Q: The target is an XRE family transcriptional regulator from Pseudomonadota: MGEAMSDGKMVPPPEQVKATREAIQIVLGLKITAAQDWCAAALHTSRRSFQQWETGDRSMHPAFFELLKIKVALIEHT

The starting nanobody, numbered sequentially along its chain: QVQLVESGGGLVQTGDSLRLSCAASGRTSRTYHMGWFRQAPGKERELVAAISNRGGITYYADFAKGRFTISRDNAKNMLYLRMSSLKPEDTAVYYCAAADMSKRGGQKEPEFYWGQGTQVTVSS

This is the structural model for those sequences.
């Protein structure tokens, strides 16, 4: 909420990255770090990089966030 | 699109029980995975319990096992958390959350919704 967005893909706010990881916790029944590991693996990156995107210490490239949303949508494939 | 409103929080004593409710409104024809998170001041928000969209699968954090029960009533669009044997460590704002990871057709965006939170304070 509160996205005053341009015509392209924006760097996701840290709270949006965190909210996505929290949704994964609900669906898969995971602790924070296990969910961060899941996200990192899905993006072929490290838990530390993903954590830095959650805190805002580093900006998450929009392409990574779009890929994460695609991978999340596939969780219920079966 | 979906609004979540928590209720049932308050000030209670150690050992008490409390039931939190979460009412979902708006576009509620969909069935969501749902859960409760909590956040104490200065701490990260942590998952307390989660329940699958159909209610058959539940998850509890270690601190909640044996004391808390999550349940849902899809006909009424309600989510519940019954908390028993409450301790001062359970003091936090409790948030209801809903998630849908659907990839049906042309819709590829996951949906996430949060409530505003309800305060639970457990005194010694």
């Amino acid at each position: 909420m509160g996205e005053a967005m341009s015509d392209g893909k924006m760097v996701p706010p840290p709270e949006q990255v965190k909210a996505t990881r929290e949704a994964i916790q609900i669906v898969l029944g995971l602790k924070i770090t296990a969910a961060q590991d899941w996200c990192a693996a899905a993006l072929h990156t490290s838990r530390r990089s993903f954590q830095q995107w959650e805190t805002g210490d580093r900006s998450m490239h929009p392409a990574f966030f779009e890929l994460l949303k695609i991978k999340v949508a596939l969780i219920e494939h079966t | 699109q979906v609004q979540l409103v928590e209720s049932g929080g308050g000030l209670v004593q150690t050992g008490d029980s409390l039931r939190l409710s979460c009412a979902a409104s708006g576009r509620t024809s969909r069935t969501y995975h749902m859960g409760w998170f909590r956040q104490a001041p200065g701490k990260e928000r942590e998952l307390v319990a989660a329940i699958s969209n159909r209610g058959g699968i539940t998850y509890y954090a270690d601190f909640a096992k044996g004391r808390f029960t999550i349940s849902r009533d899809n006909a009424k669009n309600m989510l519940y958390l019954r908390m028993s044997s409450l301790k001062p460590e359970d003091t936090a704002v409790y948030y209801c959350a809903a998630a849908d990871m659907s990839k049906r057709g042309g819709q590829k965006e996951p949906e996430f919704y949060w409530g505003q939170g309800t305060q639970v304070t457990v005194s010694s």

A: All structures and effects here come from comparing computed models, not from measurements.

Q: What does S29I/K103R do to binding?

A: The binder's Ser29 has no lasting target contact, while Lys103, in CDR3, rests against target Leu74. Predicted binding improves, making this mutant the reference for further swaps. Arg103 meets target Ala73 and Ile29 finds no steady partner, so arginine seems the likelier contributor, though neither swap is isolated.

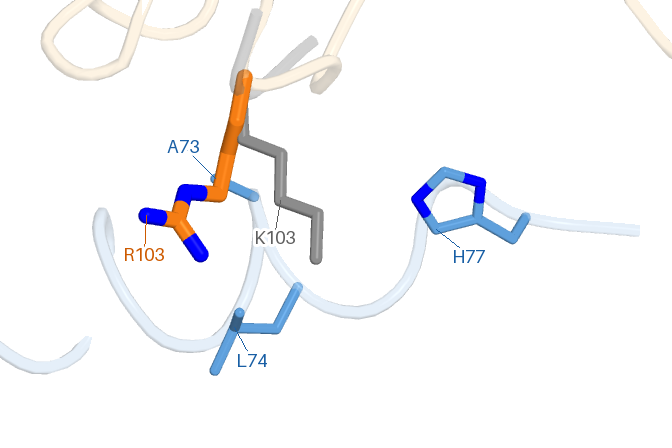
K103R by target Ala73, Leu74 and His77, with the old side chain gray, the new orange and target residues blue. Each close-up shows one of several predicted models, with close polar atoms joined by dashes; the text counts only contacts that most of the models share.

Q: Is R103K/P110G bad news?

A: Arg103 touches target Ala73, and Pro110, also in CDR3, touches target Lys69. Yes, modelled binding suffers. Lysine only grazes target Ala73 and His77, while glycine loses the Lys69 contact and may loosen the loop.

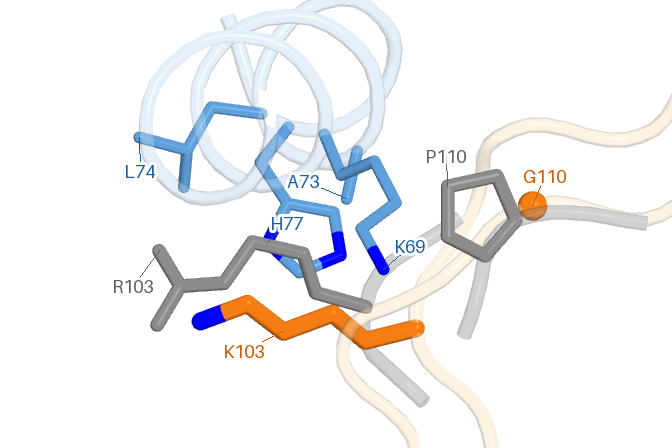
R103K/P110G by target Lys69, Ala73, Leu74 and His77.

Q: Is R103I/E109S worth making?

A: Arg103 lies against target Ala73; CDR3's Glu109 forms a salt bridge with target Lys69, near the like-charged Glu66. Probably not: binding is predicted to fall. Ile103 still reaches Ala73 and Pro110 gains target Val72, but Ser109 has no stable partner. Losing the bridge may outweigh any relief from repulsion.

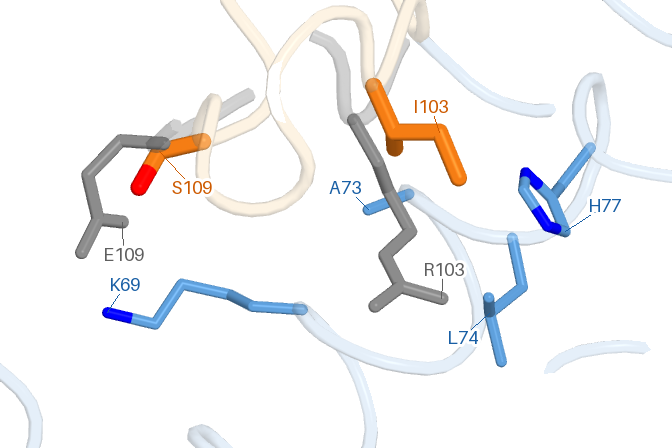
R103I/E109S by target Lys69, Ala73, Leu74 and His77.

Q: Does P110A strengthen the binder's hold?

A: Pro110 leans on target Lys69. No, predicted binding gets far weaker. Alanine merely brushes target Val72. This lone swap shows that the proline matters, probably because its ring both supplies contact and restrains the loop's backbone.

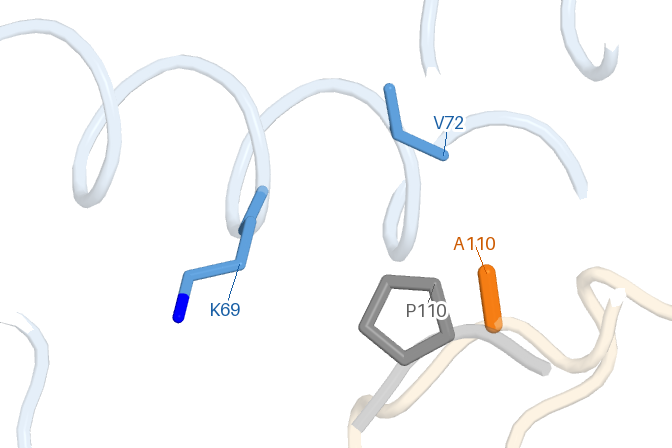
P110A by target Lys69 and Val72.

Q: A97V/E109N: keep or toss?

A: Ala97, at the start of CDR3, just reaches target Ile26, and Glu109 pairs with target Lys69. Toss; computed binding worsens sharply. Val97 settles against Ile26, binder Asp62 bridges to target Lys31, and Pro110 gains target Val72. However, neutral Asn109 touches Lys69 without a salt bridge. That loss could be responsible, as could crowding by valine.

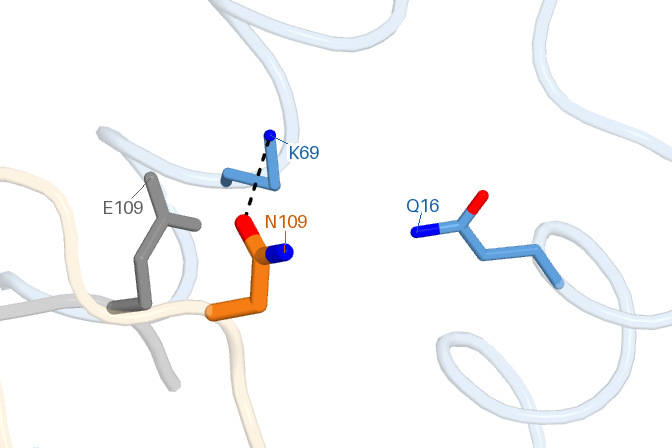
E109N by target Gln16 and Lys69.

Q: How would you characterise M101H/P110N?

A: CDR3's Met101 touches target Ala23, Val72 and Glu76, with a backbone hydrogen bond to the last; Pro110 meets target Lys69. Very unfavourable: predicted binding drops steeply. His101 contacts target Val27, Val72 and His77, while Asn110 touches Val72 and hydrogen-bonds to Lys69's backbone. Losing proline may be explanation enough, though polar histidine could also suit this largely hydrophobic patch poorly.

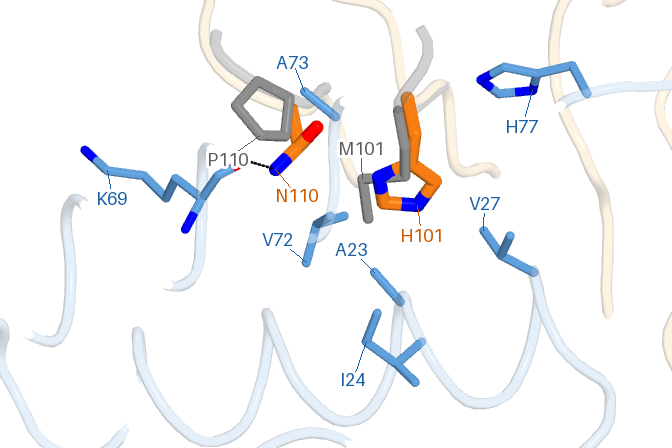
M101H/P110N by target Ala23, Val27, Lys69, Val72 and His77.

Q: Does N53P/M101V hurt?

A: Asn53, in CDR2, has no regular target partner; Met101 spans target Ala23, Val72 and Glu76. No, expected binding rises, and this becomes the reference. Val101 trades Ala23 for target Val27 and still touches the other two, without the hydrogen bond. Compact valine may fit well between the target's valines, although Pro53, which makes no steady contact, could help by stiffening CDR2.

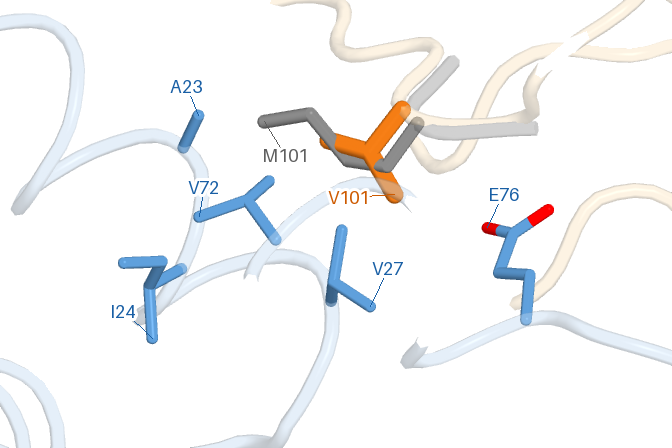
M101V by target Ala23, Val27, Val72 and Glu76.

Q: Would G35Y/R103I be worthwhile?

A: Gly35, in CDR1, skims target Ile26, and Arg103 meets target Ala73. Probably not; a large fall is predicted. The binder cannot be placed reliably, so its new contacts are unknown. Tyrosine may be too bulky for a glycine's space.

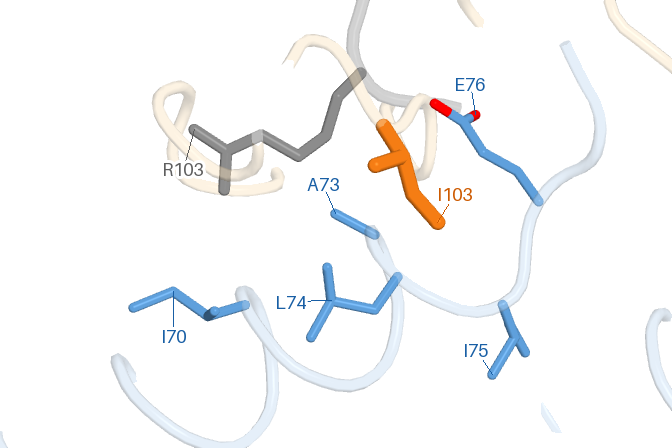
R103I by target Ile70, Ala73, Leu74 and Glu76.

Q: Does F112W tighten the grip?

A: Phe112, late in CDR3, covers target Ala19, Glu22, Ala23 and Ile26. No, modelled binding stays roughly level, and the reference stands. Tryptophan lies against target Thr20 and Ala23, so the larger ring apparently shifts the contact without improving it.

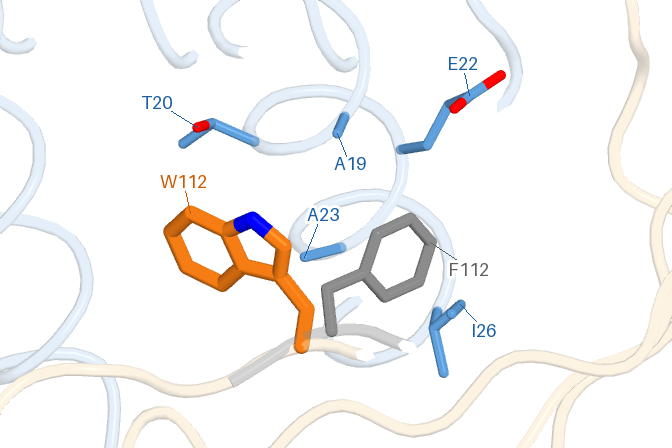
F112W by target Ala19, Thr20, Glu22, Ala23 and Ile26.

Q: Keep or discard H33R/R103P?

A: CDR1's His33 touches target Val27 and hydrogen-bonds to target Glu76; Arg103 rests on target Ala73. Discard; predicted binding worsens. Arg33 contacts target Ile26 and Val27 and forms a salt bridge with Glu76, while Pro103 retains Ala73. These contacts don't explain the decline.

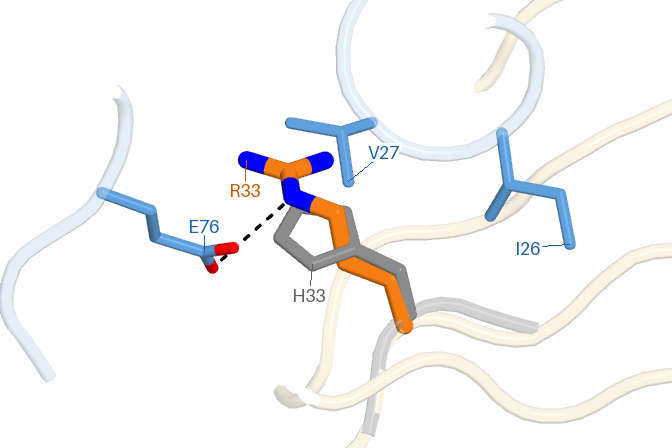
H33R by target Ile26, Val27 and Glu76.

Q: What is the effect of A99L/P110S?

A: CDR3's Ala99 sits against target Ala23, and Pro110 against target Lys69. Computed binding suffers badly. Leu99 adds target Val27, but binder Val101 loses both Val27 and Val72, and Ser110 only skims target Lys69 and Ala73. Leucine may displace its neighbour, compounding the loss of proline.

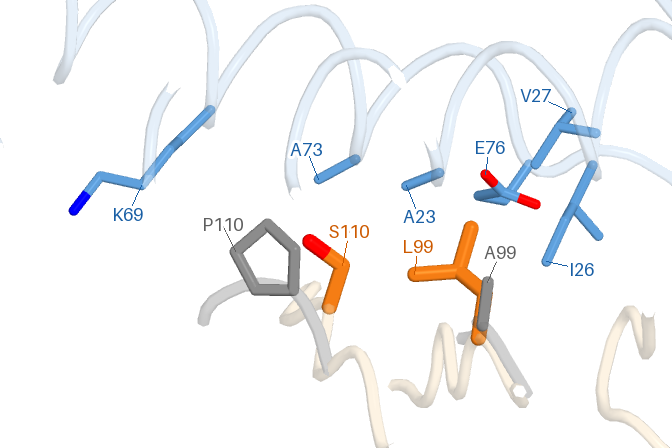
A99L/P110S by target Ala23, Val27, Lys69 and Ala73.

Q: Is F112N bad for binding?

A: Phe112 lies along the target helix at Ala19, Glu22, Ala23 and Ile26. No, the prediction is about neutral, leaving the reference unchanged. Asn112 touches Ala23 and hydrogen-bonds to Ala19's backbone. Binder His33 and Ala99 gain Ile26, and Leu47 gains target Gly29, while Phe37 loses Glu22. Those adjustments may offset the missing ring.

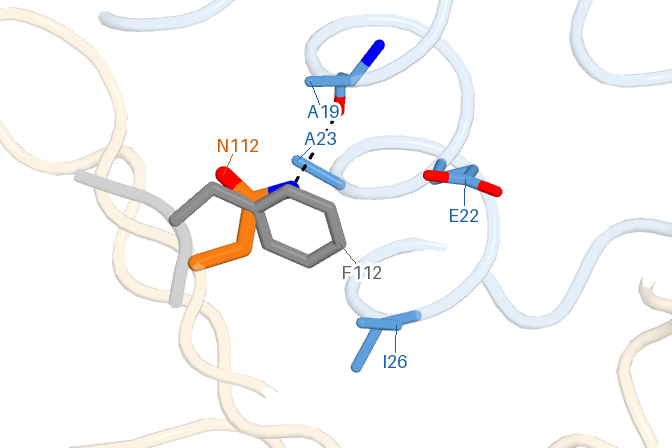
F112N by target Ala19, Glu22, Ala23 and Ile26.

Q: And is F112L worth it?

A: It replaces the same ring over target Ala19, Glu22, Ala23 and Ile26. Probably, yes: a gain is predicted, and this mutant becomes the reference. Leu112 keeps only Ala19, but binder Ala99 reaches Ile26 and Ser102 reaches target Glu76. A smaller, still hydrophobic side chain may let CDR3 settle better.

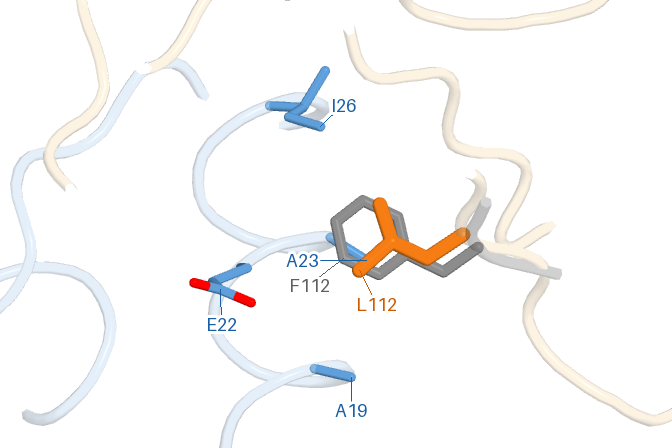
F112L by target Ala19, Glu22, Ala23 and Ile26.

Q: Does H33R/R103I strengthen binding?

A: His33 now touches just target Val27, and Arg103 target Ala73. No, modelled binding is much weaker. Arg33 contacts target Ile26 and Val27, hydrogen-bonds to Val27's backbone and bridges to Glu76; Ile103 keeps Ala73. Despite further gains elsewhere, Ala99, Ser102 and Leu112 lose target Ala23, Glu76 and Ala19 respectively, suggesting that the binder sits less well.

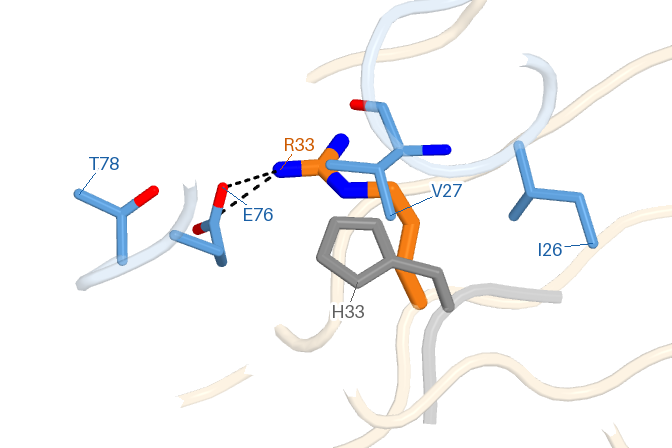
H33R by target Ile26, Val27, Glu76 and Thr78.

Q: A50L/Y59H: keep or toss?

A: In CDR2, Ala50 meets target Ile26, and Tyr59 covers Gly29 in a target loop. Toss; expected binding is far worse. No dependable bound arrangement emerges, so crowding by leucine or loss of tyrosine's broad face is only conjecture.

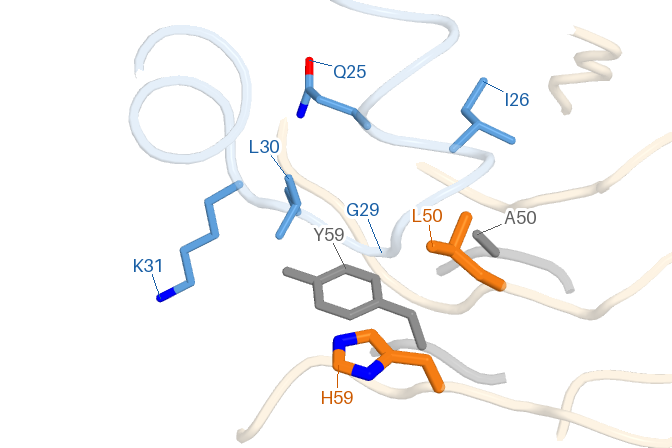
A50L/Y59H by target Gln25, Ile26, Gly29 and Leu30.

Q: How does H33R/E111D affect binding?

A: His33 rests on target Val27, while CDR3's Glu111 lacks a consistent target contact. The prediction is strongly unfavourable. Arg33 touches Val27 and hydrogen-bonds to its backbone, and Asp111 stays unengaged. Tyr59 gains target Leu30 and Leu112 moves from target Ala19 to Glu22, but Ala99 and Arg103 lose target Ala23 and Ala73. Long arginine may unseat CDR3, though it never appears as a lone swap.

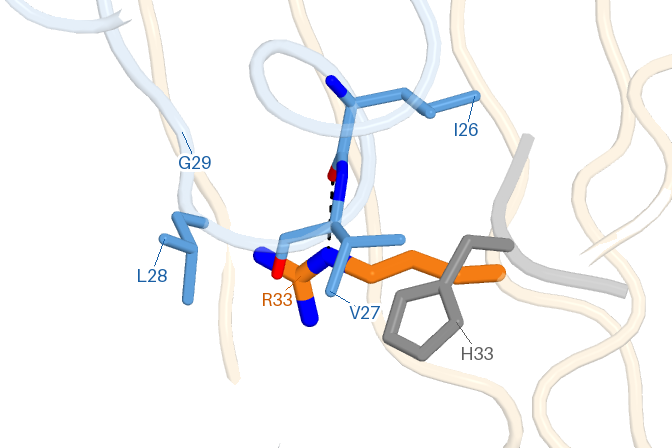
H33R by target Ile26, Val27, Leu28 and Gly29.

Q: Which design comes out best overall?

A: The one carrying S29I/N53P/M101V/K103R/F112L, predicted to bind far better than the start, with a confidently modelled interface: QVQLVESGGGLVQTGDSLRLSCAASGRTIRTYHMGWFRQAPGKERELVAAISPRGGITYYADFAKGRFTISRDNAKNMLYLRMSSLKPEDTAVYYCAAADVSRRGGQKEPELYWGQGTQVTVSS

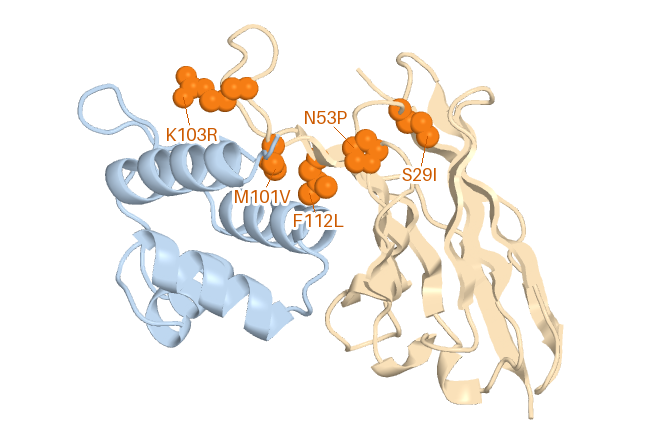
The final complex, with the target pale blue, the binder pale orange and side chains that differ from the start as orange spheres.

Q: So what does this target want from a binder?

A: The predictions favour modest hydrophobic side chains against its helices: binder Ala99 on target Ala23 and Ile26, Val101 on Val27 and Val72, and Leu112 on Ala19. Position 112 tolerates aromatic rings or asparagine, but leucine does best. At target Lys69 they favour rigid Pro110 and negatively charged Glu109, and at target Ala73, Arg103. The evidence is cleanest for positions 110 and 112, where swaps occur alone.

Around these, the binder's framework supplies hydrophobic Phe37, Leu47 and Trp114, plus a salt bridge from Arg45 to target Glu22, all untested by swaps. Binder His33, Ala50 and Tyr59 cover target Val27, Ile26 and Gly29.

The predictions argue against replacing Pro110 and, from paired swaps only, against neutralising Glu109, putting arginine at 33, or enlarging binder Gly35, Ala50, Ala97 or Ala99. They favour preserving the fit of the whole interface over adding an individual salt bridge or contact.